Substitutions in a minibinder against a DUF4209 domain-containing protein

The target is a DUF4209 domain-containing protein from Escherichia coli, with the sequence: CGFIPDSKMALFSQALHFGFEYNFSASVHLLAPLLEDIIRKILYDQGEYSAIIDKNAKSTEVSISTLLDKPKAKEVFDENFLFELKMLLTNNIGSNLRNAVAHGLLDDDTASGGDVVYLWWRILRWVMLSVVIGHNEYQELKKAPVIEEPE

The starting binder is a 63-residue minibinder: PHFDSAEEAKQEAHRILMDYLEDPDSMTPRRMRYFFEVLDQWKAHGGTNFAEVLFDFIRSVLN

All effects here are computational: structures and outcomes alike come from prediction, not from an assay.

Bearing the Y20D substitution, the binder is predicted to bind the target far less strongly. In the parent sequence, Y20 on helix 1 lies against target W121 and R125, hydrogen bonds to the W121 backbone, and bonds to R125 through its own backbone. With D20 the binder cannot be placed reliably. A short, charged side chain is presumably a poor replacement for a ring beside a tryptophan, even with an arginine nearby. Y20 stays.

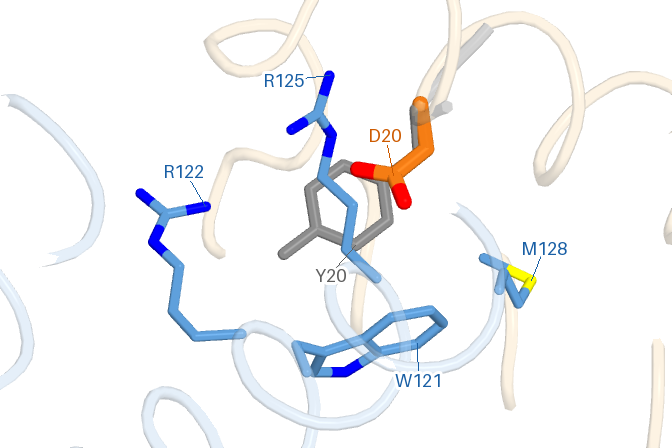
Y20D overlaid on the parent pose near target W121, R122, R125 and M128, with the old side chain gray, the new one orange and target residues blue. Throughout, dashed lines are the polar contacts of just the one model drawn; only those that persist from model to model count as bonds in the text.

F36L, in helix 2, probably impairs binding. Binder F36 sits among target Y22, F24 and W121, and its backbone hydrogen bonds to Y22. L36 touches target F20, Y22 and F24 but loses W121 and the hydrogen bond, while binder L39, K43 and I58 also give up contacts. Leucine seems to fill this aromatic patch less well than a broad, flat ring, and it is not kept.

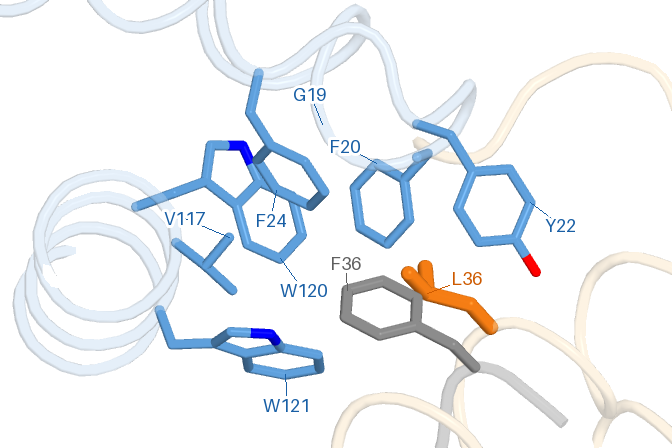
F36L among target F20, Y22, F24 and W121.

In the M32E mutant, predicted target binding is greatly diminished. M32, on binder helix 2, rests against target Y118 and W121, whereas the E32 design has no dependable bound structure. The likely cost is stripping water from a carboxylate where a flexible, nonpolar side chain fitted. The parent sequence is unchanged.

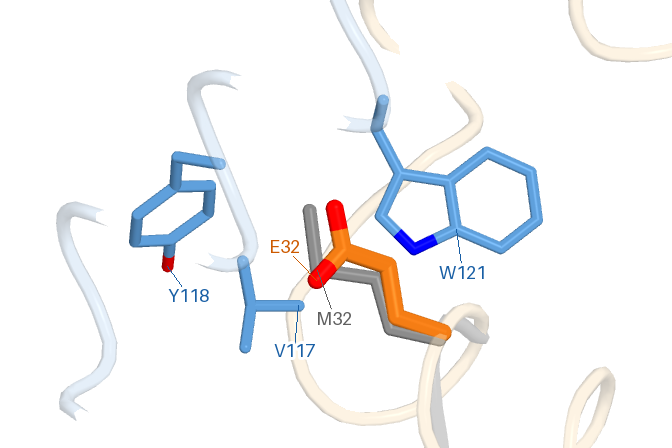
M32E overlaid on the parent pose, with target V117, Y118 and W121.

Relative to the parent sequence, L21S is expected to make a much poorer binder. L21 on helix 1 contacts target M128 and L129, and its backbone hydrogen bonds to target R125. With serine, the binder's position becomes uncertain. A small hydroxyl side chain probably cannot cover this hydrophobic stretch of the target helix, and L21 is retained.

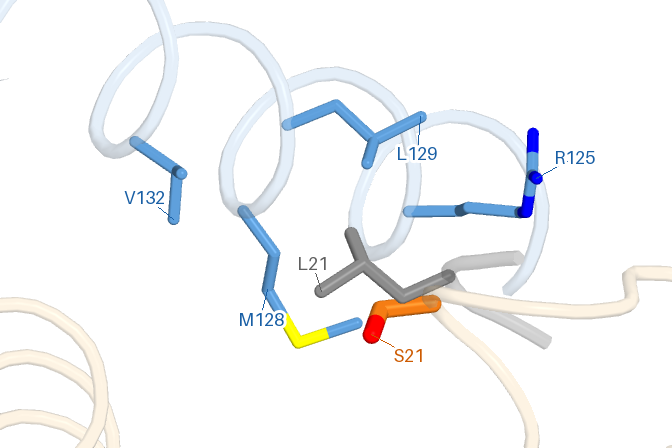
L21S beside target R125, M128, L129 and V132.

The design with M32F, N49W and F57W is probably a worse binder. F32 keeps target W121 and trades Y118 for Y22, F24 and V117. In a binder loop, W49 leans on target H17, which N49 only grazed, and W57 on helix 3 meets target M128 as F57 did. Binder K43 gains a salt bridge to target E21, but binder F36 exchanges its W121 contact and Y22 hydrogen bond for target G19 and F20, and binder L39 leaves Y22. The added bulk may unsettle helix 2, though no single substitution can be blamed. None is kept.

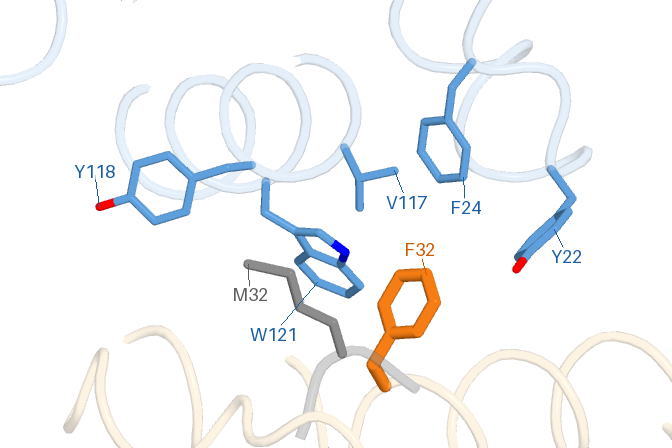
M32F with target Y22, F24, V117, Y118 and W121.

Against the parent sequence, Y20F likely ties on binding. Binder F20 still lies against target W121 and R125 and keeps its backbone hydrogen bond to R125. The bond to the W121 backbone disappears with the hydroxyl, which suggests that the ring supplies most of what this position contributes. The parent sequence keeps tyrosine.

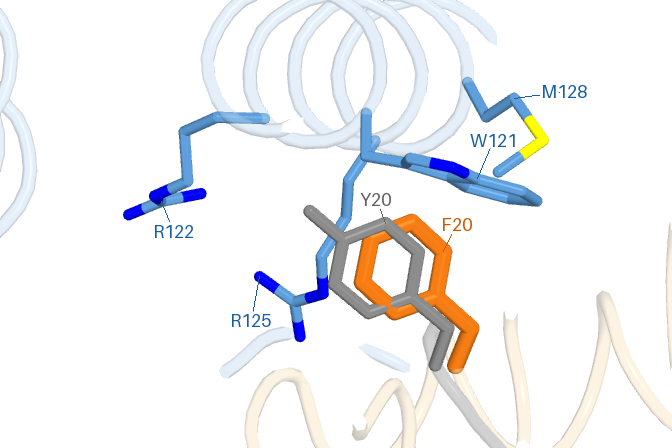
Y20F near target W121, R122, R125 and M128.

Bearing D40R on helix 2, the binder is predicted to bind with about the same strength. D40 touches and hydrogen bonds to target Y22, while R40 finds no lasting partner. Binder F36 loses its hydrogen bond to Y22, L39 its contact there, and K43 its bond to the target F20 backbone, while binder F50 gains target E21. The lost interactions appear dispensable or compensated. D40R is not carried forward.

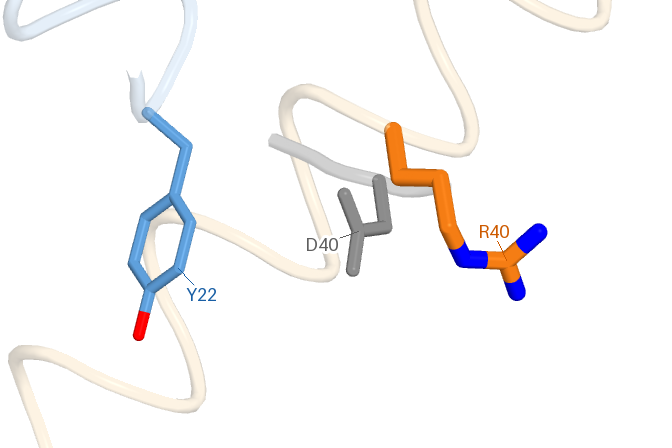
D40R beside target Y22.

L21W probably impairs binding severely. Where leucine fitted against target M128 and L129, tryptophan yields no trustworthy model of the complex. Taken with L21S, this suggests that binder position 21 needs a hydrophobic side chain of a particular size, and that an indole is too large. Leucine stays.

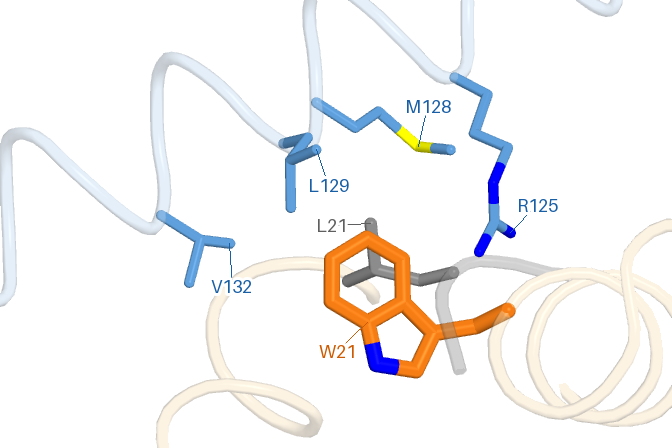
L21W beside target R125, M128, L129 and V132.

In the mutant combining L21G, E22Y and F36G, computed target binding is sharply diminished, and no clear bound arrangement emerges. The glycines remove the side chains that met target M128 and L129 on one side and Y22, F24 and W121 on the other, and may also loosen their helices. Binder E22, on helix 1, only brushed target R125. The glycines are the likelier cause, but the effects cannot be separated, and all three are dropped.

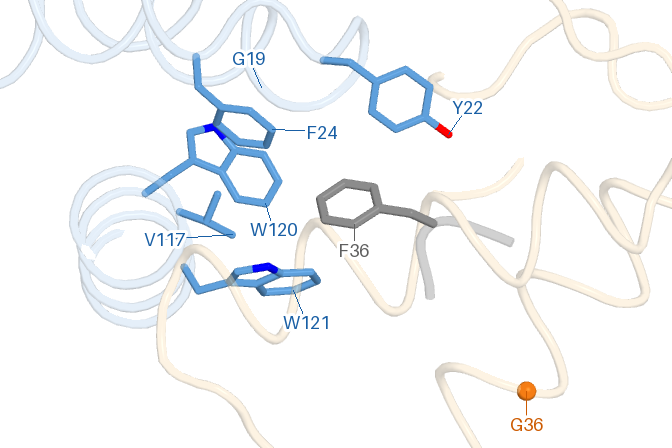
F36G overlaid on the parent pose, with target Y22, F24, W120 and W121.

The Y34E design is probably a better binder. Position 34 on helix 2 has no persistent contact with the target as either residue, so the contacts do not explain the gain. One possibility is that glutamate suits the binder's own helix, near its R30 and R31. Y34E joins the parent sequence.

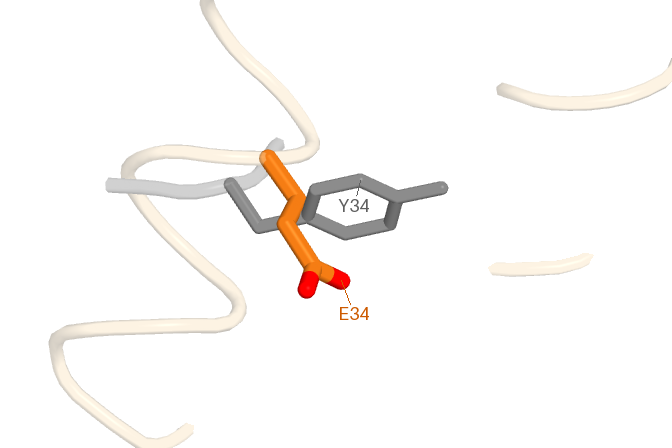
Y34E, with no target residue close enough to be drawn.

Against this new parent sequence, L17N likely loses heavily on binding. L17 on helix 1 touches target M128, and with N17 the prediction settles on no reliable placement. Asparagine is both polar and a weak helix former, and either property could hurt in a helix facing a methionine. It is not kept.

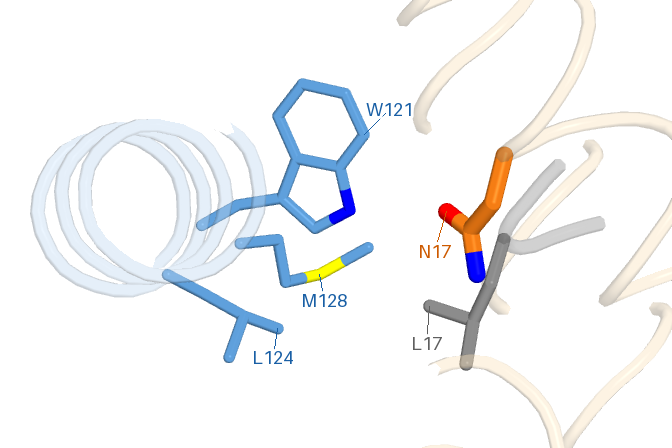
L17N near target W121, L124 and M128.

Bearing L17R, F35Y and K43R, the binder is expected to bind far less strongly. In the parent sequence, L17 meets target M128, while on helix 2 F35 lies against target F20 and W121 and K43 hydrogen bonds to the F20 backbone. The new complex is too uncertain to assign contacts. A charge and a hydroxyl may be unwelcome on this nonpolar face, but no substitution is tested alone and none is retained.

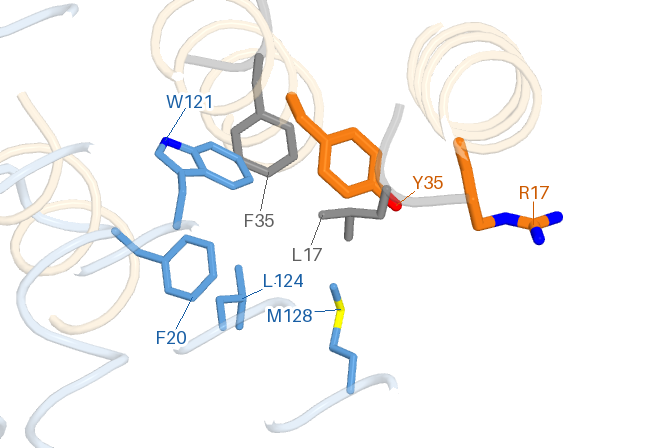
L17R and F35Y overlaid on the parent pose, with target F20, W121, L124 and M128.

R33Y probably makes little difference to binding. Neither arginine nor tyrosine at this helix 2 position holds a contact with the target, which may be why so different a side chain is tolerated. The parent sequence keeps R33.

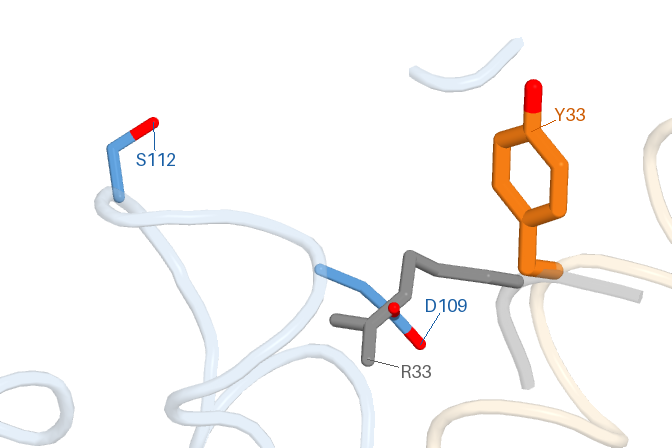
R33Y with target D109 and S112.

In the mutant with F36I, K43M and F50Y, predicted target binding is greatly reduced. The parent sequence sets F36 against target Y22, F24 and W121, and engages target F20 through the K43 hydrogen bond and the ring of F50 on helix 3. With all three changed, no convincing complex is found. Isoleucine may fill the aromatic patch poorly, as leucine seemed to, but the other two substitutions could share the blame. All are discarded.

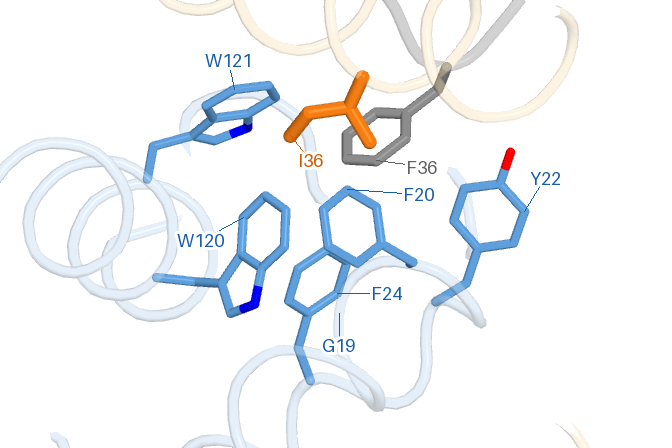
F36I overlaid on the parent pose, with target F20, Y22, F24, W120 and W121.

Relative to the parent sequence, Y20H is predicted to make a roughly equivalent binder. Histidine reproduces the tyrosine's contacts with target W121 and R125, including the hydrogen bond to the W121 backbone. Elsewhere, binder M32 gains target V117, and binder F36 shifts from target W121 to W120. Since tyrosine, phenylalanine and histidine all serve and aspartate does not, a flat ring appears to be what matters. Y20 remains.

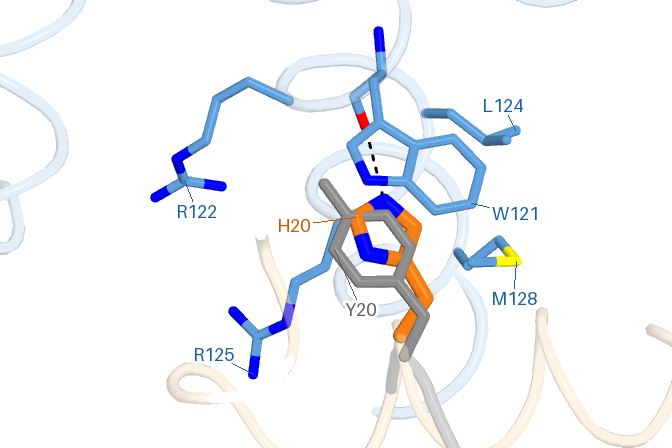
Y20H near target W121, R122, L124, R125 and M128.

The H14N design is expected to be a better binder. Neither residue at this helix 1 position stays in touch with the target, so the effect is presumably indirect. Binder F36 gains target W120, binder A51 gains target F20, and binder F55 gains target V127, while binder L39, F57 and V61 leave target Y22, M128 and V132, respectively. Helix 3 may be seated differently, though these exchanges do not clearly account for the gain. H14N joins the parent sequence.

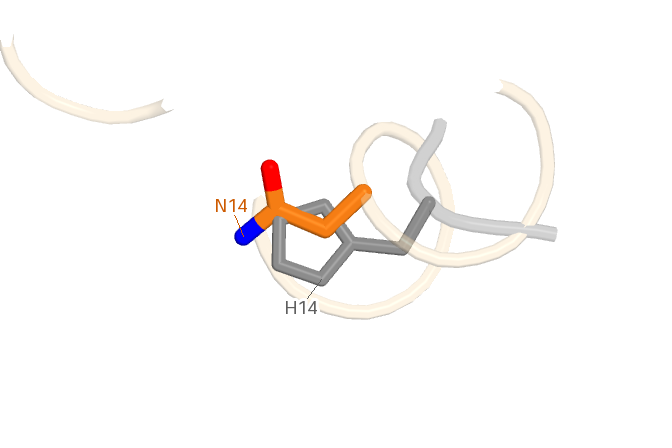
H14N, with no target residue near enough to be shown.

Against the updated parent sequence, the combination of H2N, L17A and P24E wins on predicted binding. Binder position 2, in a loop, has no lasting target contact before or after. L17, which now rests on target W121, gives way to an alanine that only grazes target M128. In the loop after helix 1, P24 simply lay against target R125, whereas E24 keeps that contact and adds salt bridges to target R122 and R125 and a hydrogen bond to target N80. These plausibly outweigh the like charge of nearby target D78 and binder F36's loss of target W120, although no design isolates P24E. All three substitutions are carried forward.

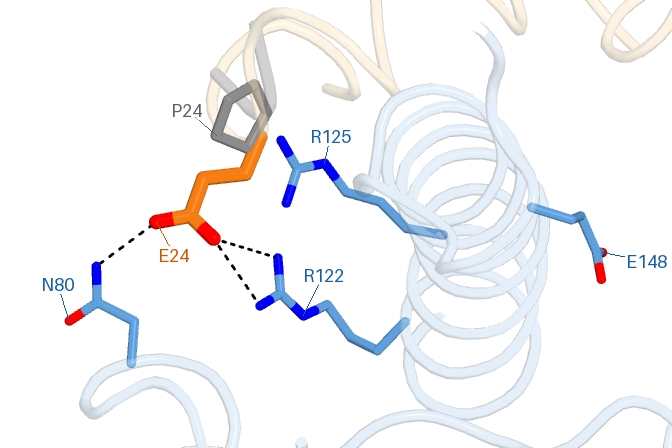
P24E with target N80, R122, R125 and E148.

Bearing A17G, the binder is predicted to bind far less strongly. Alanine and glycine both just brush target M128, so the contacts do not explain the loss. Glycine may destabilize helix 1, which carries binder Y20 and L21. A need for a nonpolar, helix-favoring residue would fit leucine and alanine being tolerated while the designs with asparagine, arginine or glycine fare badly. A17 stays.

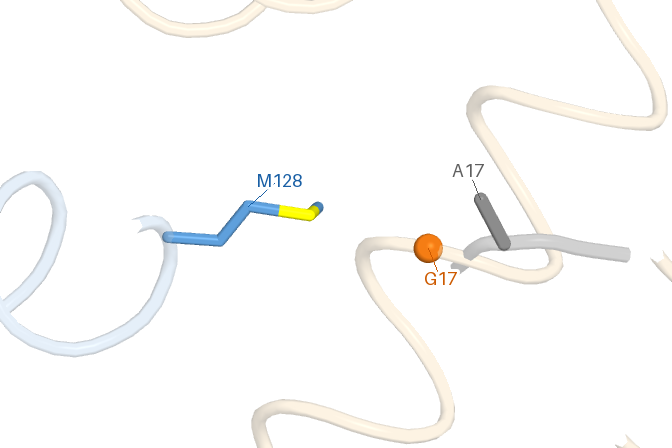
A17G beside target M128.

The best design overall carries H2N, H14N, L17A, P24E and Y34E. It is predicted to bind far better than the starting binder, with a confidently modelled interface, and its sequence is: PNFDSAEEAKQEANRIAMDYLEDEDSMTPRRMREFFEVLDQWKAHGGTNFAEVLFDFIRSVLN

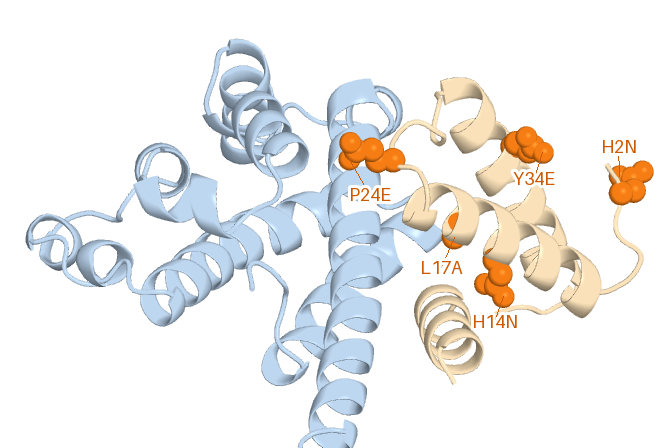
The final complex, with the target pale blue, the binder pale orange and the side chains that differ from the start as orange spheres.

The predictions favor a binder that covers the target's aromatic patch (F20, Y22, F24 and W121) and the nonpolar helix face around M128. On binder helix 1, this means a flat ring at position 20, a leucine-sized hydrophobic residue at 21, and a nonpolar helix former at 17, where alanine suffices. On helix 2, methionine at 32 and phenylalanine at 36 fare best among the designs tried, with F35 and L39 alongside. Binder M27 and helix 3 residues F50, A51, F55, I58 and L62 complete the modelled hydrophobic surface, though none is tested alone. Glutamate at binder position 24 appears to suit target R122 and R125, and N14 and E34 help without steady contact, while positions 33 and 40 each tolerate a very different residue.

The predictions argue against acidic residues at binder positions 20 and 32, much smaller or larger side chains at 21, loss of the ring at 36, and glycine or asparagine at 17.